# Editing a nanobody against an anti-sigma factor antagonist

The target is an anti-sigma factor antagonist from Micromonosporaceae, or possibly one domain of it.

Target sequence: MELLLSSEQGHDCTIVAVTGDLDLSTSHQLRRRLQTAIEEGARQVVVDLGGVGFMDSSALGMLVVTFKQLRNLGGRLCLAAPRGITRTVIEITAVDKAIDVYDTVAEAEASAAGR

Starting nanobody, numbered sequentially along the chain: EVQLQESGGGLVQAGGSLRLSCAASGSLSSSYSMGWYRQAPGKQREVVAVIGSDGRAAYVDSVKGRFTISRDNAKNTVYLQMNSLKPEDTAVYYCNVFDVARAGLFEWGKGTLVTVSS

Backbone model:
């Protein structure tokens, strides 16, 4: 199963939108897209989870690693618009205590604007 | 390292019950989570249930009301009580741990086969 991925420039950030299930078989596709954005100079990154129906802990592990990578470069990774079981899993695993999570992409963009 | 050992799988008739167990060993923080996933033949692996260190649990819709996840923190063990089993529940069931405090540590067990006959 392939993810649908898109990247676009927001206000002072890069937005990577994900559609599909983020699991062991697909999370590497998002990891590669995020690494490419970082190599191209992205430092404020929003991962838009609005199109994600399922997410497992392998995908969360990859996001935590990328968050730490961006922090070490003086940047930031945050998550936007998780829904349904994806939001619940983020909360139960305490990922939301480590990575900022916003209800909407617009709110995530606003958080990057003054940075 | 963290190692995971599942047990409790088997063959059961539709409408029946099984209880899966999974013990974790190794270094984990005080706030790690555990979960159950499953992979049916020809399908991708999917989440079934997750449970946090405080006992909060979440379930995929297809198992709500039929499956219950629980954990014994003193034994680092997670359980999955599966009731009212259907042939669609046939899969290899994997437990996992996830530890955000350990850099997002993520480990799978080897899996245990559950077969539900009609």

The structures and outcomes here are computed predictions, plausible but untested by experiment.

1. The edit is arginine 102 to lysine, in the binder's CDR3, where the arginine has no stable contact with the target. The predicted consequence for complex formation is a gain, and this becomes the best design so far. Lysine makes no lasting contact either, so the contacts leave the gain unexplained.

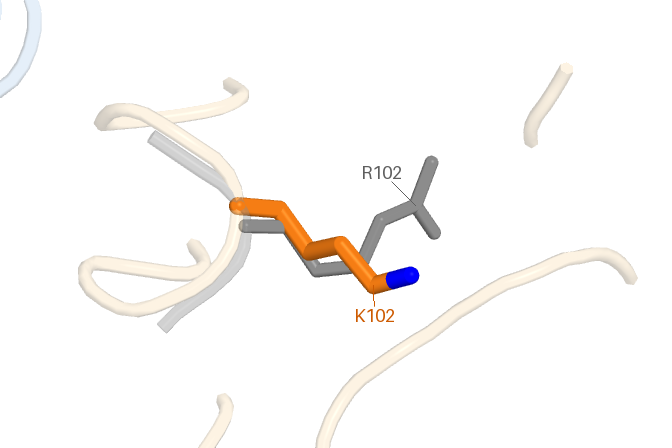
Arginine 102 to lysine, with the old side chain gray, the new one orange, and no target residue (blue in these close-ups) near enough to draw. Here and below, any dashes link polar atoms that lie close in one sampled model; the text counts only contacts that most of the models share.

2. This variant combines valine 50 to leucine and glycine 52 to serine in CDR2. The valine rests against target Ile92, which the glycine only grazes. The pair is predicted to be affinity-neutral and is not kept. Both new residues meet Ile92, leucine also reaches target Val89, and binder Asn96 gains a hydrogen bond to target Ser57, all without evident benefit.

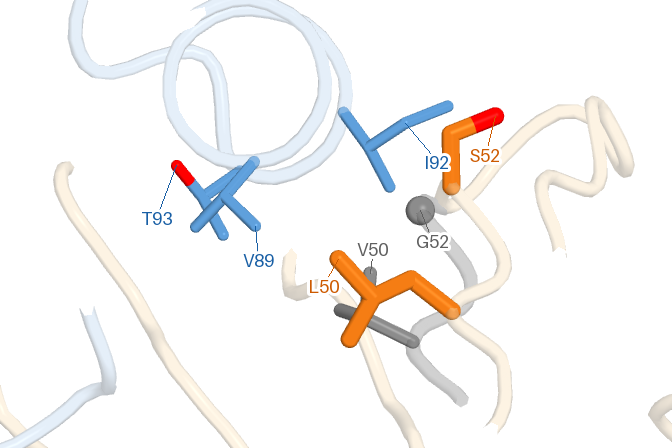
Valine 50 to leucine and glycine 52 to serine, with target Val89, Ile92 and Thr93.

3. Next is phenylalanine 98 to threonine, in CDR3. The ring lies across target Ser57, Leu60, Gly61, Thr93 and Val95. Predicted binding strength is lower than for the best design so far. Threonine and binder Asn96 hydrogen-bond to Ser57, but the packing is gone, as is binder Arg56's bond to the target Glu91 backbone. A small polar residue probably leaves this largely nonpolar patch underfilled.

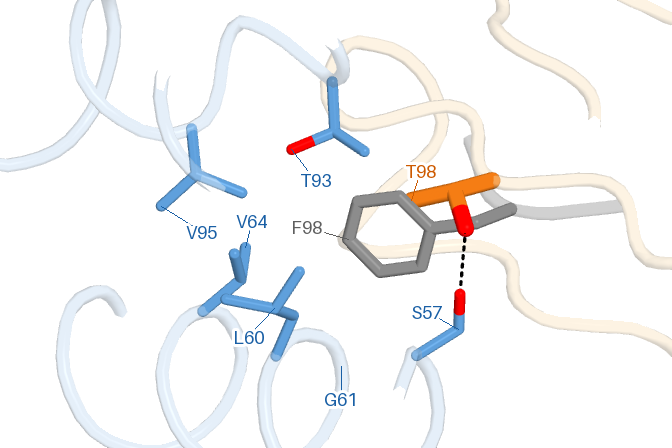
Phenylalanine 98 to threonine, with target Ser57, Leu60, Gly61, Thr93 and Val95.

4. Serine 33 to glycine changes a CDR1 residue that sits against target Thr93. The modelled grip is looser than before. Glycine loses that contact, and binder Asn96's bond to target Ser57 does not compensate. The missing side chain, or a more flexible backbone, could be responsible.

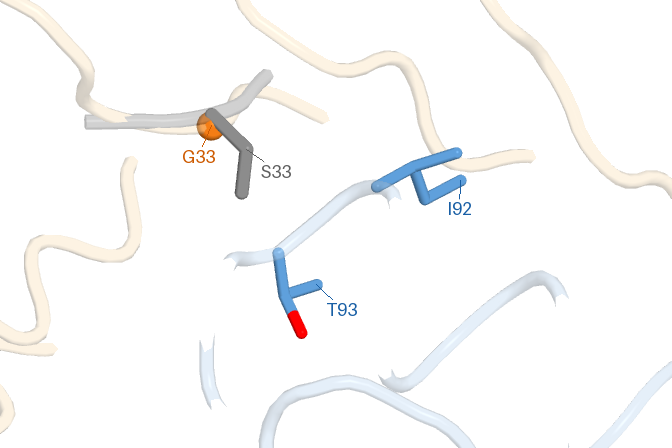
Serine 33 to glycine, with target Ile92 and Thr93.

5. The edits are arginine 56 to lysine in CDR2 and asparagine 96 to serine in CDR3. The arginine hydrogen-bonds to the backbone of target Glu91, and the asparagine brushes target Ser57. Complex formation is predicted to suffer. Lysine lies against target Ile92 without that bond, and serine loses touch. Arginine's longer, forked head may matter, though either edit could be the cause.

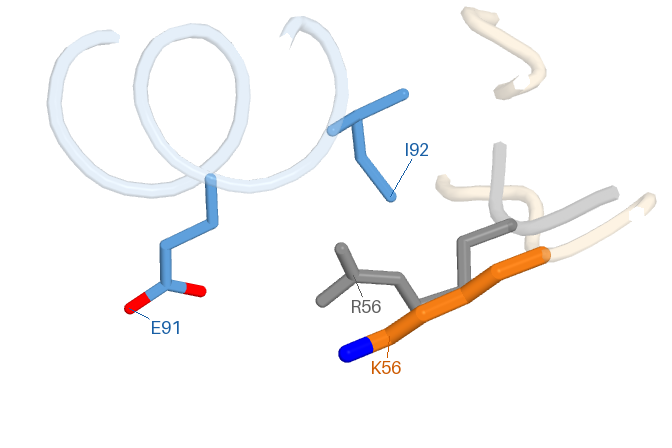
Arginine 56 to lysine, with target Glu91 and Ile92.

6. Alanine 103 to proline comes with phenylalanine 106 to asparagine, both in CDR3. The alanine skims target helix residues Gly61, Val64, Val65 and Lys68, while the ring covers target Ser57 and Ser58. Together they are predicted to reduce affinity. Proline meets Lys68 and asparagine hydrogen-bonds to Ser57. The binder's framework gains contacts with target Met1, Phe54 and Ile85, but its Trp108 leaves target Leu24. The binder may have shifted, and these effects cannot be assigned to one edit.

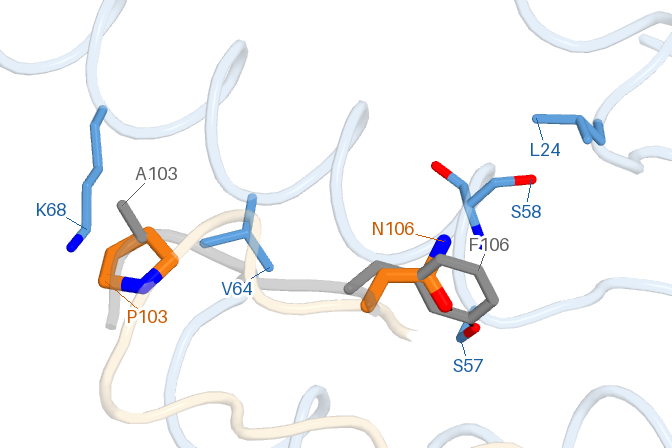
Phenylalanine 106 to asparagine and alanine 103 to proline, with target Ser57, Ser58, Val64 and Lys68.

7. This variant pairs alanine 58 to lysine, in CDR2, with phenylalanine 106 to histidine. The alanine touches target Thr88, and the ring target Ser57 and Ser58. Computed binding is weaker than for the best design so far. Both keep their partners, and lysine adds target Ile92. Binder Tyr37 and Asn96 gain contacts, while binder Trp108 again leaves target Leu24. A charge beside nonpolar Ile92 may be costly, but the edits are not separated.

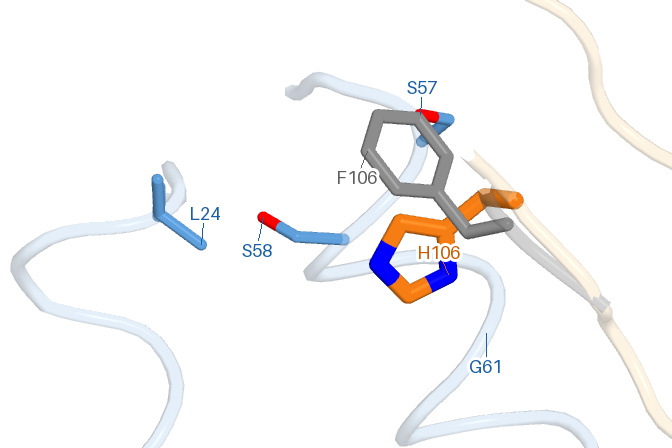
Phenylalanine 106 to histidine, with target Leu24, Ser57, Ser58 and Gly61.

8. Valine 50 to asparagine puts a polar group where the binder meets target Ile92. The predicted grip is no tighter or looser, so valine stays. Asparagine only skims target Ser57, Val89 and Ile92, suggesting that this position need not be hydrophobic.

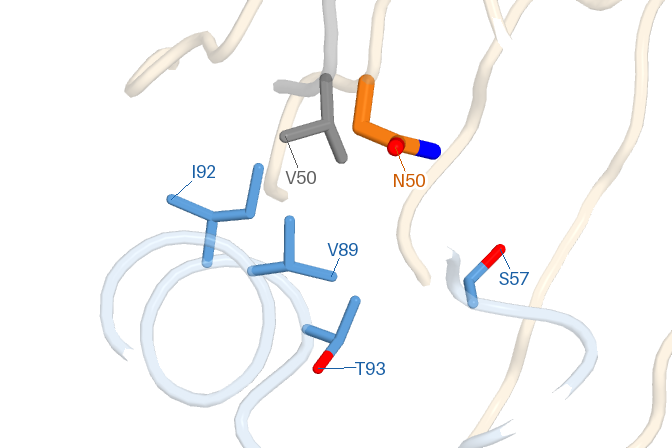
Valine 50 to asparagine, with target Ser57, Val89, Ile92 and Thr93.

9. Valine 50 to alanine shortens that same side chain facing target Ile92. The modelled effect on complex formation is a loss. Alanine has no steady hold on the target. Since leucine and asparagine were tolerated, the requirement seems to be enough bulk to reach the surface.

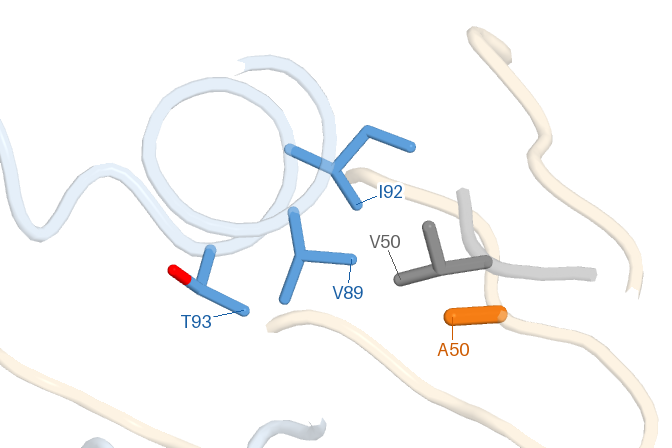
Valine 50 to alanine, with target Val89, Ile92 and Thr93.

10. Lysine 102 to arginine restores the original residue at a position without stable contacts, while phenylalanine 106 to asparagine replaces the ring over target Ser57 and Ser58. The combination is predicted to be affinity-neutral and is set aside. Arginine stays uninvolved. Asn106 bonds to Ser57's side chain and backbone, and binder Asn96 bonds to Ser57 too, but binder Phe98 leaves target Gly61 and binder Trp108 leaves target Leu24. Hydrogen bonds may offset lost packing, which casts some suspicion on the proline in variant 6.

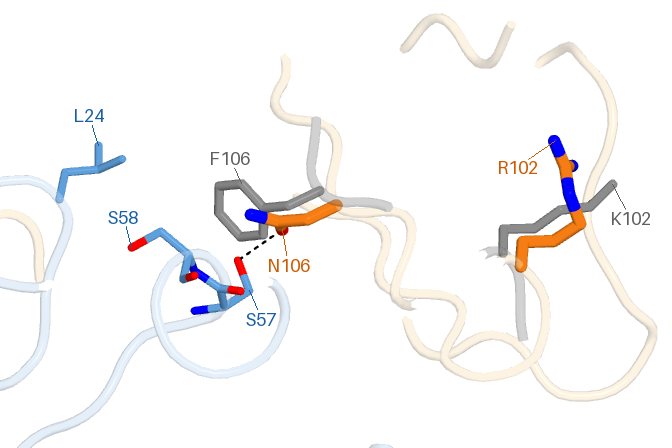
Phenylalanine 106 to asparagine and lysine 102 to arginine, with target Leu24, Ser57 and Ser58.

11. The edits are isoleucine 51 to tyrosine in CDR2 and glycine 104 to leucine in CDR3. The isoleucine grazes target Ile92, and the glycine target Gly61 and Val64. Predicted binding strength falls below that of the best design so far. Tyrosine makes no stable contact, while leucine reaches target Val65. Binder Asn96 bonds to target Ser57, and binder Trp108 loses target Leu24. Either bulky replacement might disturb its loop.

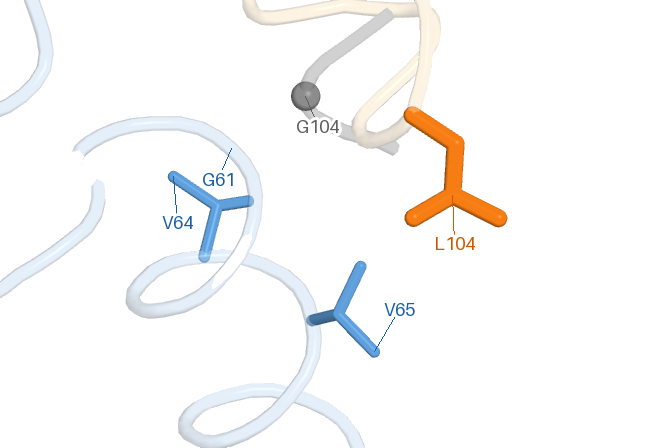
Glycine 104 to leucine, with target Gly61, Val64 and Val65.

12. Glycine 52 to lysine introduces a long, charged side chain where the binder just brushes target Ile92. The modelled grip is far looser than before. No reliable bound arrangement emerges, so there are no contacts to read. Serine was tolerated here, so there may be room only for something small.

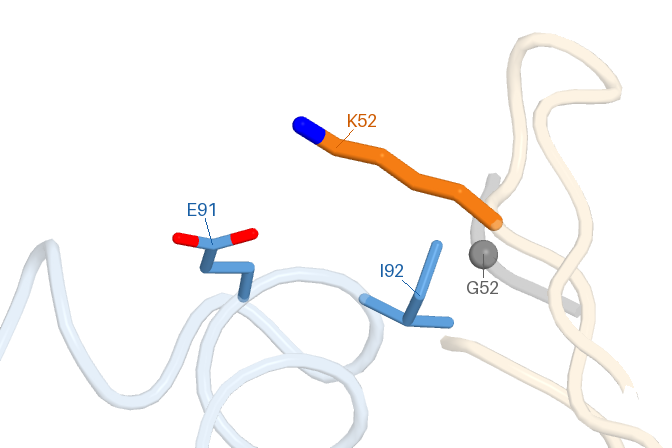
Glycine 52 to lysine, with target Glu91 and Ile92.

13. Isoleucine 51 to valine comes with asparagine 96 to leucine. The old residues lightly touch target Ile92 and Ser57, respectively. The predicted result for complex formation is a loss. Valine still grazes Ile92, and leucine settles against Ser57. Leucine cannot offer the hydrogen bond asparagine often makes there, a plausible cause, although the valine may contribute.

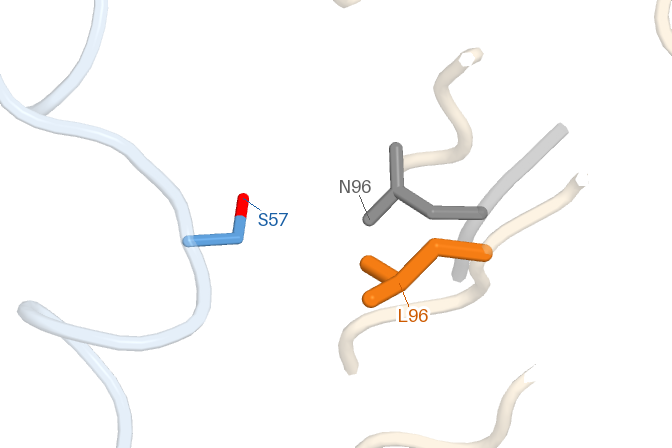
Asparagine 96 to leucine, with target Ser57.

14. Glycine 104 to aspartate adds a charge where CDR3 skims target Gly61 and Val64. The edit is computed to be affinity-neutral and is not carried forward. Aspartate finds no lasting partner and presumably sits in solvent at little cost.

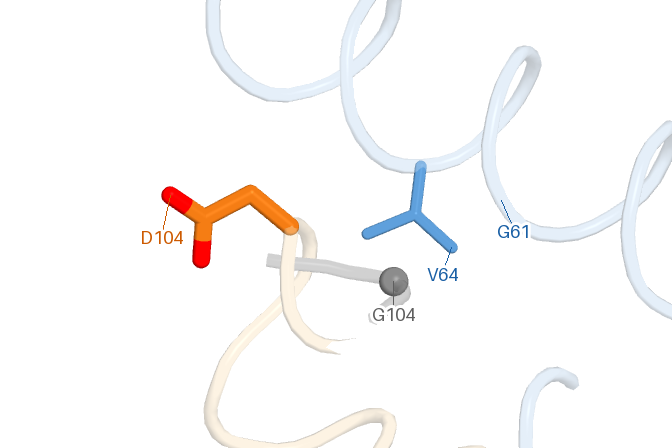
Glycine 104 to aspartate, with target Gly61 and Val64.

15. This variant joins serine 31 to leucine, in CDR1, with alanine 103 to glycine. The serine has no stable contact, and the alanine grazes target Gly61, Val64, Val65 and Lys68. Predicted binding is far stronger, and this becomes the best design so far. Leucine reaches target loop residue Ala94, while glycine still skims Val64, Val65 and Lys68. New nonpolar contact, a more pliable CDR3, or both could explain the gain.

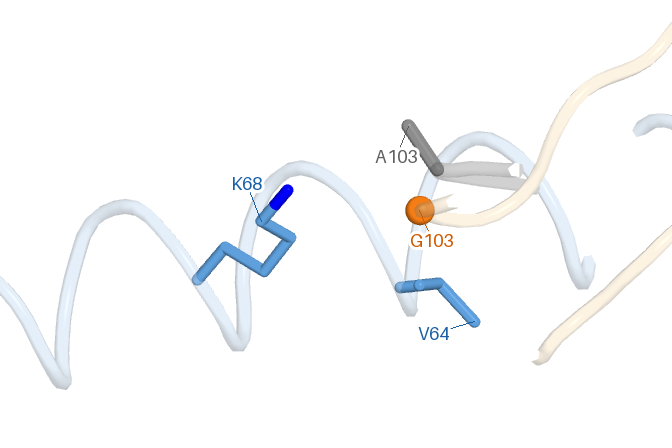
Alanine 103 to glycine, with target Val64 and Lys68.

16. Phenylalanine 98 to leucine replaces the ring spanning target Ser57, Leu60, Gly61, Thr93 and Val95. The predicted grip is tighter, making this the best design so far. Leucine keeps Ser57, Gly61 and Thr93, and binder Asn96 bonds to Ser57, though binder Leu31 leaves target Ala94. Given the threonine result, the site seems to favor a sizeable hydrophobic group, with leucine perhaps fitting more easily than a rigid ring.

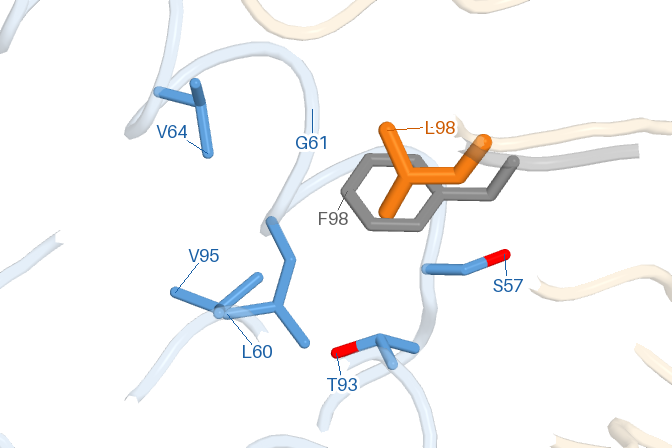
Phenylalanine 98 to leucine, with target Ser57, Leu60, Gly61, Thr93 and Val95.

17. Phenylalanine 106 to tyrosine adds a hydroxyl to the ring over target Ser57 and Ser58. The predicted consequence for complex formation is a large loss. Tyrosine keeps both contacts and binder Leu98 gains target Leu60, but binder Tyr37 loses its contact with target Leu24 and its hydrogen bonds to target Asp56 and the Ser58 backbone. The longer side chain probably unseats this framework residue.

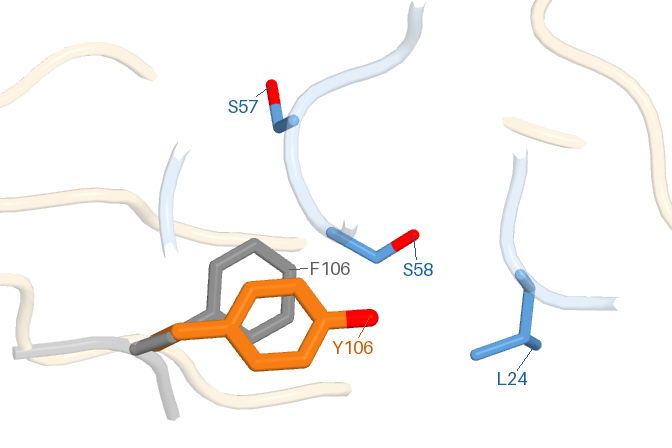
Phenylalanine 106 to tyrosine, with target Leu24, Ser57 and Ser58.

The best design overall is variant 16, predicted to bind far better than the start, with a confidently modelled interface. It carries serine 31 to leucine, phenylalanine 98 to leucine, arginine 102 to lysine and alanine 103 to glycine.

Final sequence: EVQLQESGGGLVQAGGSLRLSCAASGSLSSLYSMGWYRQAPGKQREVVAVIGSDGRAAYVDSVKGRFTISRDNAKNTVYLQMNSLKPEDTAVYYCNVLDVAKGGLFEWGKGTLVTVSS

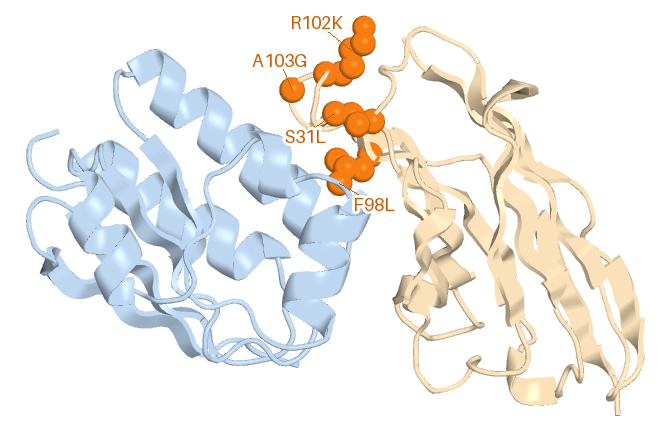
The final complex, with the target pale blue, the binder pale orange and the side chains that differ from the start as orange spheres.

The predictions favor a binder that covers target Ser57, Gly61 and Thr93 with a medium hydrophobic side chain, leucine at 98, while its Val100 meets target Ala94 and Val95. Against target Ser57 and Ser58 they favor keeping binder Asn96 and Phe106, although asparagine at 106 appears tolerable. The framework matters too: binder Tyr37 bonds to target Asp56 and Ser58, and binder Arg45, Val47, Val60 and Trp108 cover target Leu24 and Phe54.

Around target Glu91, Ile92 and Thr93, the preferred binder has roughly valine's bulk at 50, a small residue at 52, serine at 33 and arginine at 56, which finally forms a salt bridge with Glu91. Leu31 and Gly103 are favored as a pair, and Lys102 for reasons the contacts do not reveal. The clearest things to avoid are lysine at 52 and tyrosine at 106, followed by threonine at 98, alanine at 50 and glycine at 33. Extra contacts alone are a poor guide to predicted binding.